# Working through a nanobody interface with a SiaC family protein

The target is a SiaC family regulatory phosphoprotein domain-containing protein from Bacteroidota, and the sequence used may be just one domain of it. The binding site lies mostly on beta strands and takes in neighbouring loops.

Target sequence: MKELIIDKTNSTPSVEFSAETGHLKIDGRSIPENPGDFFERLLDWIDQYYKNPAEVTRFDLNLEYVNSGSSKYLLGIFRILKRKQDEGYKCIINWYYEEDDEAIFSLGEHYKTSVRLPFNLIEYIQ

Starting nanobody (VHH): QVQLVESGGGLVQPRGSLRLSCAASGFTFRLFQMSWYRQAPGKEREMVSTIFNPFTIFNYSDSVKGRFTISRDNAKNTVYLHMNSLKPEDTAVYYCNARTFRGSPWGQGTQVTVSS

Predicted complex (target, then binder):
Amino acid sequence: MKELIIDKTNSTPSVEFSAETGHLKIDGRSIPENPGDFFERLLDWIDQYYKNPAEVTRFDLNLEYVNSGSSKYLLGIFRILKRKQDEGYKCIINWYYEEDDEAIFSLGEHYKTSVRLPFNLIEYIQ
Amino acid sequence: QVQLVESGGGLVQPRGSLRLSCAASGFTFRLFQMSWYRQAPGKEREMVSTIFNPFTIFNYSDSVKGRFTISRDNAKNTVYLHMNSLKPEDTAVYYCNARTFRGSPWGQGTQVTVSS
Repeated sequence: MKELIIDKTNSTPSVEFSAETGHLKIDGRSIPENPGDFFERLLDWIDQYYKNPAEVTRFDLNLEYVNSGSSKYLLGIFRILKRKQDEGYKCIINWYYEEDDEAIFSLGEHYKTSVRLPFNLIEYIQ
Repeated sequence: QVQLVESGGGLVQPRGSLRLSCAASGFTFRLFQMSWYRQAPGKEREMVSTIFNPFTIFNYSDSVKGRFTISRDNAKNTVYLHMNSLKPEDTAVYYCNARTFRGSPWGQGTQVTVSS
């Protein structure tokens, strides 16, 4: 399966999804005016990926800003991962935040309690 | 700045064993996944094995599953590939890779040759 690579912009994060390794990585800002235009590409790739996934999937998110539309799509992605884990496909989520970023930390805590996946809150100093 | 240095390659007979090492520096090693890839002559580079954080989570390609074992030592910033039951098809240059938020650097590679 082909890797999904999307370059970072001022309003959307970089995406590097590798089916070979099972490593899904998102990095940057997520403040698009039209979140669907961005996130539906990720959802389509994830749906295809789970037809023959890696034994373990690692999802790394290093986000600086997340608007409400993006937050809703991220929750949708995590719920897909939860459903797949209930079917036996192991995954782990690593949510990165900077020490002073209370908004990103609080959003991560909300997801961790909401979706009941292996979910790590990781302090990252750049 | 980020540096990956592979070692441990060589010439080995079929059914033999090798241990590859990759020494890493210039990033917070323990936070990031490490992978071994290989490239045989005339072939595209392919994933062999990946080790995530935490230390006990692994993925393997089907061609090496049961024969190769990936491990890491975070205190030494080193990832290993333990290769057993080697076959001529395993002949390739083996590369270490890290996927960080600043890029996905590669090492220079180490040659593994399994004589027929």

All structures and binding outcomes here are predictions, with no experiment behind them. Residues are numbered sequentially along each chain, not by an antibody scheme. Mutations are always in the binder, and each design is built on and compared with the running best, initially the starting nanobody.

## The binding loops and their margins

Q: With T100N/G103R in CDR3, would the binder hold the target more firmly?

A: No, less firmly, by prediction. Binder T100 makes a backbone hydrogen bond with target K25, while G103 has no steady contact. The variant cannot be docked with confidence, so neither its contacts nor the responsible mutation can be identified.

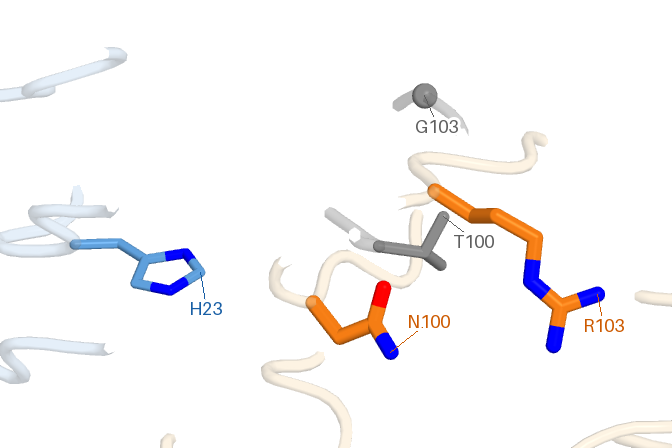
Close-up of T100N/G103R near target H23, with old side chains gray, new ones orange and target residues blue. Only one of the repeated predictions is pictured each time, with dashes for its possible hydrogen bonds; a bond that most other predictions lack is treated as absent in the text.

Q: Is the interaction likely to be reinforced by F32M/F58I, in CDR1 and CDR2?

A: No, it is predicted to be undermined. Binder F32 rests against target Y124, and F58 only grazes target V56. Both mutations remove an aromatic ring, and flexible methionine may be a poorer partner for tyrosine, but the variant's placement is too uncertain to tell.

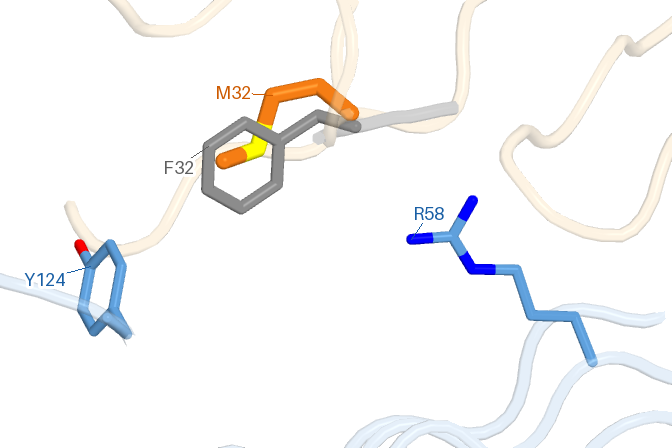
F32M overlaid near target R58 and Y124.

Q: Is F55S, in CDR2, likely to make the binder stickier?

A: Yes, it is predicted to be stickier. Neither phenylalanine nor serine touches the target steadily, so contacts do not explain the gain. A small polar residue may simply suit this loop better than an unused hydrophobic ring. This design becomes the running best.

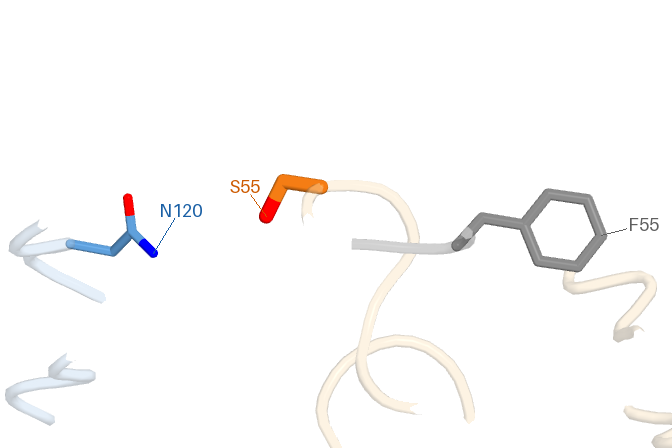
F55S overlaid near target N120.

Q: For T100N alone, in CDR3, which way does binding move?

A: Sharply downward, in the prediction. The model finds no convincing arrangement to replace the one in which binder T100 bonds through its backbone to target K25. Asparagine could offer the same backbone, so the cost may lie in loop shape, which beta-branched threonine helps restrict.

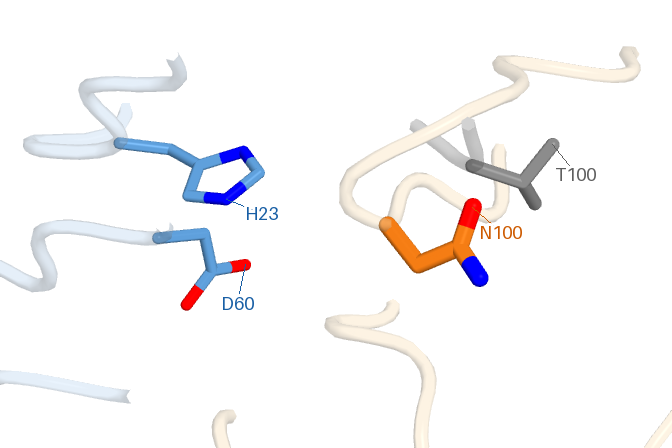
T100N with target H23 and D60.

Q: Should P54S, in CDR2, be avoided?

A: Yes, predicted binding drops. Neither residue makes a steady target contact, and although binder R102 now packs against target Q126, the design is worse overall. Proline limits backbone motion, so serine may loosen the loop.

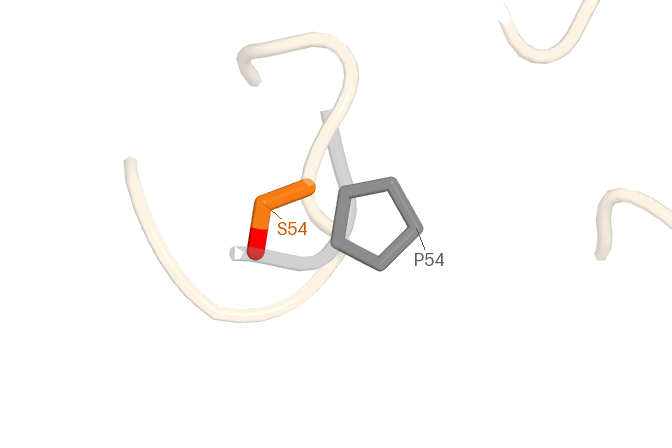
P54S, with no target residue close enough to draw.

## Around target R58, Y96 and Y124

Q: Would L31Y/N53S, in CDR1 and CDR2, be a step backward?

A: Yes, predicted binding worsens greatly. Binder L31 has backbone hydrogen bonds with target R58 and Y96 and packs against I122, while N53 brushes R58. Tyrosine may be too bulky here, but the variant has no reliable binding orientation and serine could share the blame.

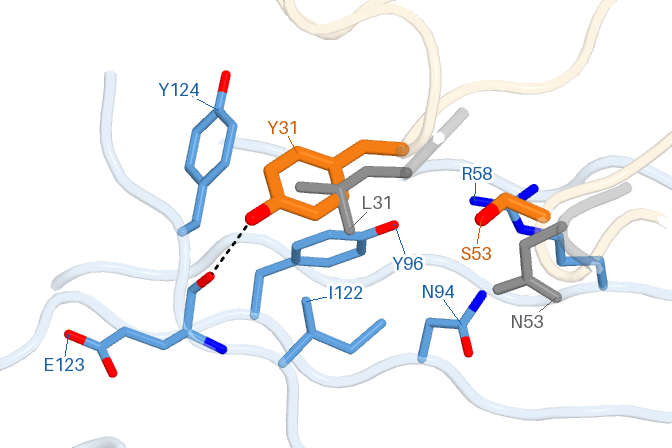
L31Y/N53S with target R58, Y96, I122 and Y124 among the residues drawn.

Q: With L31D in CDR1, would the binder hold on more firmly?

A: No, the modelled hold is weaker. Binder D31 keeps the backbone bond with target Y96 but loses the one with R58, where binder N53 gains a backbone bond instead. The packing against target I122 also goes, plausibly because a short, charged side chain cannot replace leucine on a hydrophobic surface.

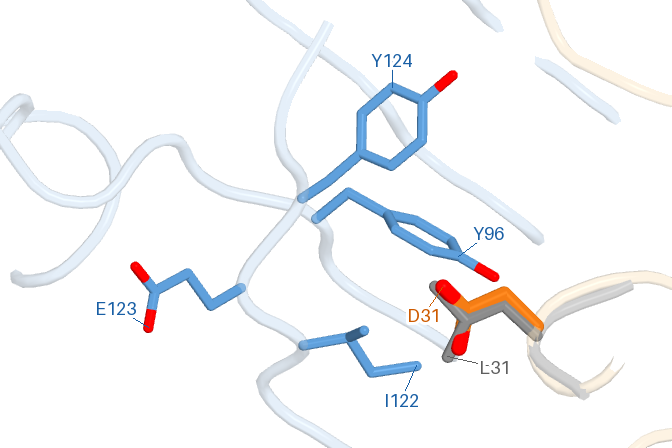
L31D with target Y96, I122, E123 and Y124.

Q: Is the interaction likely to be reinforced by F32L/F101L, in CDR1 and CDR3?

A: No, it is expected to be badly undermined. Binder F32 leans on target Y124, and F101 lies across K25, D27, N62, Y96 and Y124. Leucine stays hydrophobic but lacks the broad, flat ring. That may be why no credible complex emerges, though the two mutations cannot be separated.

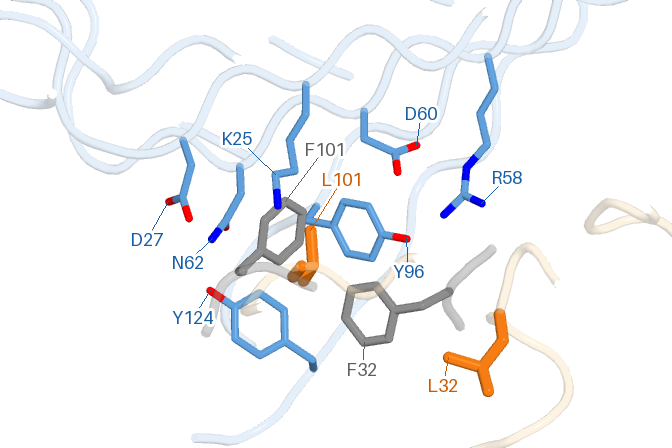
F32L/F101L with target K25, D27, N62, Y96 and Y124 among the residues drawn.

## Around target T21 and H23, and the nearby periphery

Q: Is S35T/N59V, in CDR1 and CDR2, likely to make the binder stickier?

A: No, it is predicted to be far less sticky. Binder S35 only skims target T21, but N59 hydrogen-bonds to the backbone of target T21 and V56. Valine has no polar side-chain group to do this, a reasonable suspect, although the variant's position is unresolved and S35T may contribute.

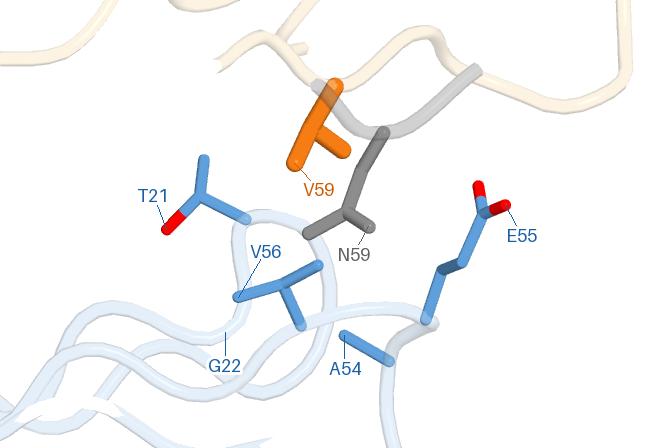
N59V with target T21, G22, A54, E55 and V56.

Q: For Q33V/T100N, in CDR1 and CDR3, which way does binding move?

A: Strongly upward, in the prediction. Binder V33 packs against target H23 as glutamine did, and N100 keeps the backbone bond with K25. Binder N53 gains a backbone bond with target R58, N59 packs against V56, and R99 comes close to the like-charged K25. Meanwhile binder L31 loses its bonds with target R58 and Y96, and F32 leaves Y124.

T100N alone does far worse on the same background, so Q33V makes the difference when N100 is present. Compact valine may fit against the histidine ring better than long, polar glutamine. Whether N100 adds anything is unknown. Both mutations pass into the running best.

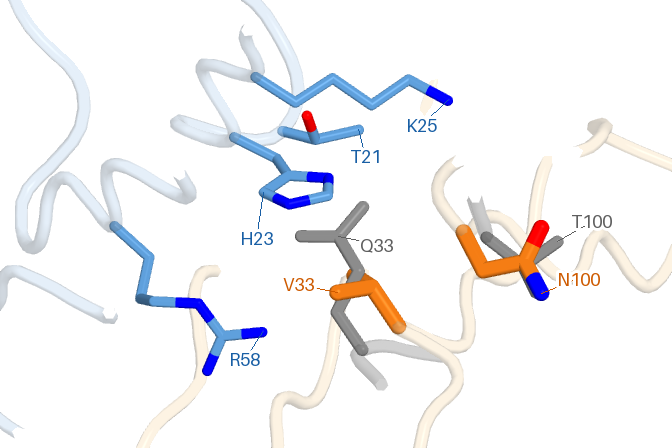
Q33V/T100N with target T21, H23, K25 and R58.

Q: Should L31D/G103R, in CDR1 and CDR3, be avoided?

A: No, the pair boosts predicted binding. Binder L31 no longer has a steady contact, so aspartate probably costs less than it did when leucine packed against target I122. G103 only grazes target K25, and neither new residue touches the target steadily, leaving the gain unexplained. Both join the running best.

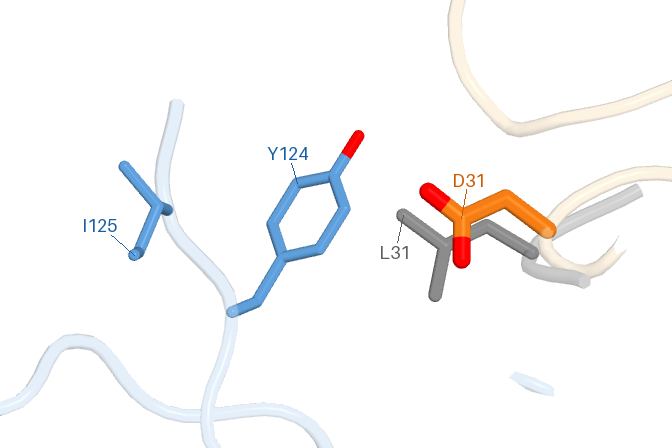
L31D with target Y124 and I125.

## The strand surfaces facing CDR2 and CDR3

Q: Would T50N/F101Q, in CDR2 and CDR3, be a step backward?

A: Yes, a long one, by prediction. Binder T50 packs against target T21, and F101 now covers K25, D27, D60, L61, N62 and Y96. Both replacements offer less nonpolar surface, which may matter, but the variant yields no trustworthy structure to check.

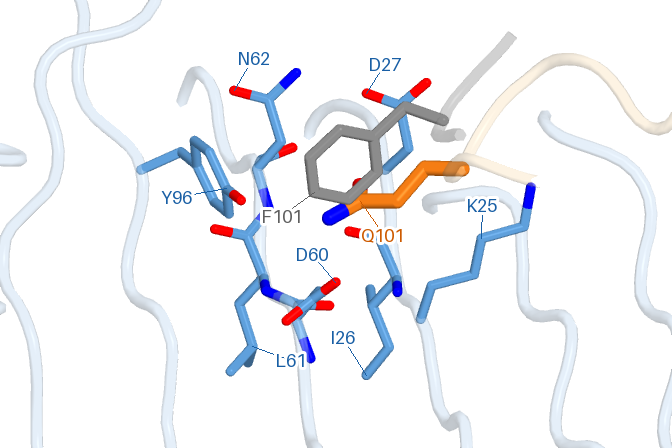
F101Q overlaid near target K25, D27, D60, L61, N62 and Y96.

Q: With S35R/I57V, in CDR1 and CDR2, would the binder hold on more firmly?

A: No, far less firmly, as modelled. Binder S35 just reaches target T21, while I57 sits against the hydrophobic V56 and I92. Arginine may crowd the first spot, or shorter valine may underfill the second. With the docking uncertain, either remains possible.

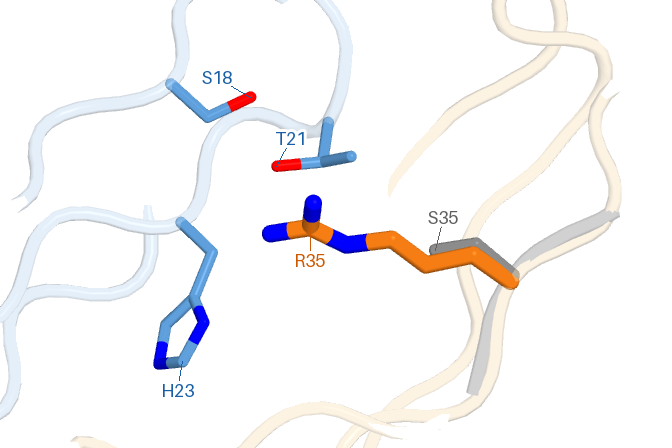
S35R overlaid near target S18, T21 and H23.

Q: Is the interaction likely to be reinforced by F101K, in CDR3?

A: No, it is predicted to be severely undermined. This single mutation replaces the ring spanning target K25 to Y96 and leaves no dependable binding arrangement. Target D27 and D60 might look inviting for lysine, but the result suggests that flat packing surface matters more here than a complementary charge.

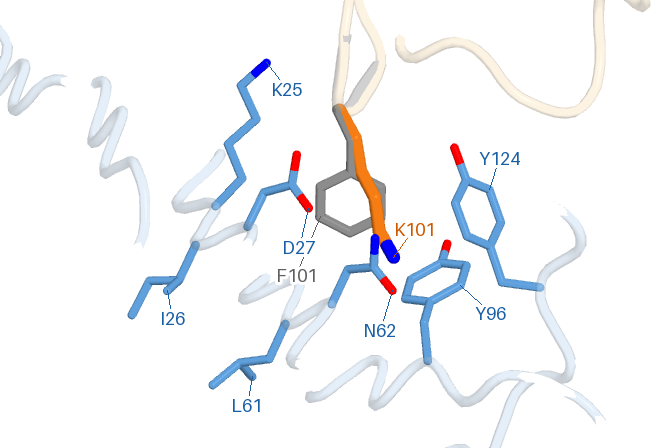
F101K overlaid near target K25, D27, L61, N62 and Y96.

Q: Is I57L/N59L, in CDR2, likely to make the binder stickier?

A: No, it is expected to be much less sticky. Binder I57 packs against target V56 and I92, and N59 now hydrogen-bonds to the backbone of T21, E55 and V56. Leucine changes the branching at 57 and removes the amide at 59, and the model cannot place the variant reliably.

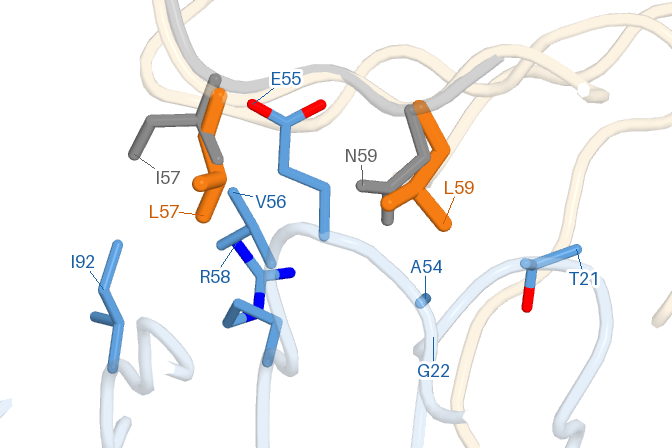
I57L/N59L overlaid near target T21, E55, V56 and I92.

Q: For N59L alone, in CDR2, which way does binding move?

A: Steeply downward, in the prediction, again without a well-defined complex. N59L is therefore enough for a large loss, and I57L stays unjudged. Leucine resembles asparagine in shape but, like valine, cannot bond through its side chain to the target backbone, which points to the amide as the useful feature.

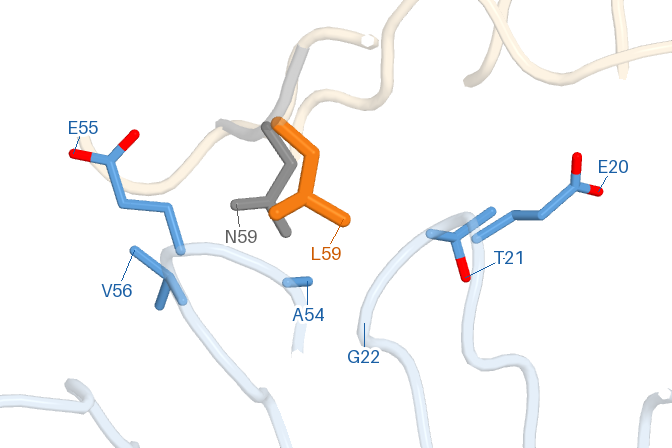
N59L overlaid near target T21, E55 and V56.

Q: Should F52Y/R99E, in CDR2 and CDR3, be avoided?

A: Yes, predicted binding drops heavily. Binder R99 forms salt bridges with target E3 and E16, bonds to the E16 backbone and packs against H23 and K25. Glutamate would repel that acidic pair, a likely reason for the binder's shift, although F52Y is not tested separately.

After the shift, binder E99 pairs with target R58, and Y52 packs against V56 and I92, where F52 lay against H23 and R58. Binder V33 moves from target H23 to R58, and M47 loses E20. New contacts from binder D31 to target I122 and from N53 to N120 evidently do not compensate.

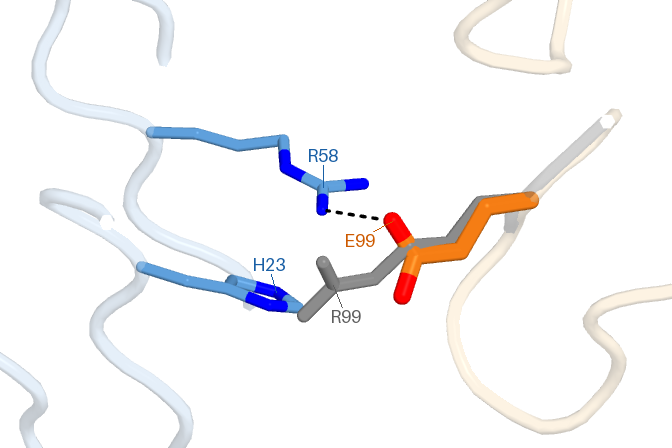
R99E overlaid near target H23 and R58.

Q: Would V33L/F101D, in CDR1 and CDR3, be a step backward?

A: Yes, predicted binding worsens greatly, and the variant's placement is in doubt. Leucine adds bulk where binder V33 meets target H23. Aspartate removes the F101 ring and would put negative charge beside target D27 and D60. The loss fits the other replacements at 101, though V33L may add to it.

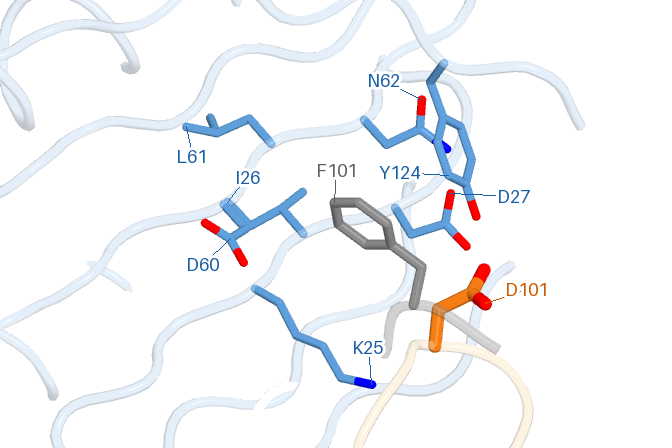
F101D overlaid near target K25, D27, D60, L61 and N62.

## What this target wants

The best design carries L31D/Q33V/F55S/T100N/G103R. It is predicted to bind far better than the start, with a confidently modelled interface.

Final nanobody: QVQLVESGGGLVQPRGSLRLSCAASGFTFRDFVMSWYRQAPGKEREMVSTIFNPSTIFNYSDSVKGRFTISRDNAKNTVYLHMNSLKPEDTAVYYCNARNFRRSPWGQGTQVTVSS

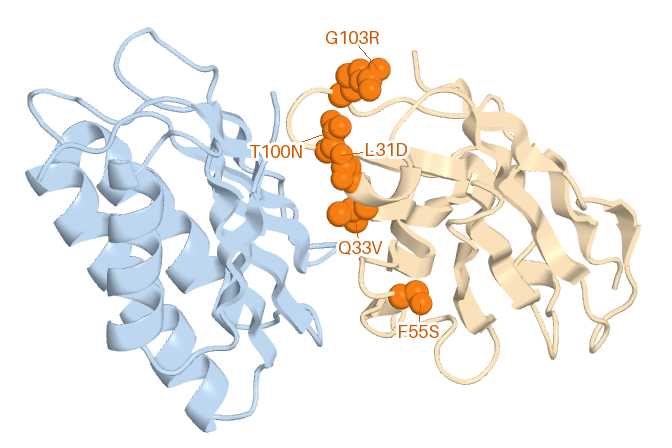
The whole final complex, with the target pale blue, the binder pale orange and side chains that differ from the start as orange spheres.

The predictions favor phenylalanine at binder 101, lying across the target strands around K25, D60 and Y96, and asparagine at 59, bonding to the target backbone at T21, E55 and V56. Single mutations support both. They also favor compact valine at 33 against target H23, at least alongside N100, which keeps a backbone bond with K25.

With less direct evidence, they favor positively charged R99 facing target E3 and E16, and hydrophobic I57 against V56 and I92. Binder F52 against target H23 and R58, the N53 backbone at R58, T50 against T21, and framework M47 against E20 and T21 complete the interface. Away from the contacts, they favor proline at 54, serine at 55, and D31 with R103 once L31 has disengaged.

They argue against replacing the ring at 101, putting a hydrophobic side chain at 59 and, probably, reversing the charge at 99. They also caution against judging a mutation out of context: T100N and L31D each lower predicted binding when tried alone, yet both belong to the best design.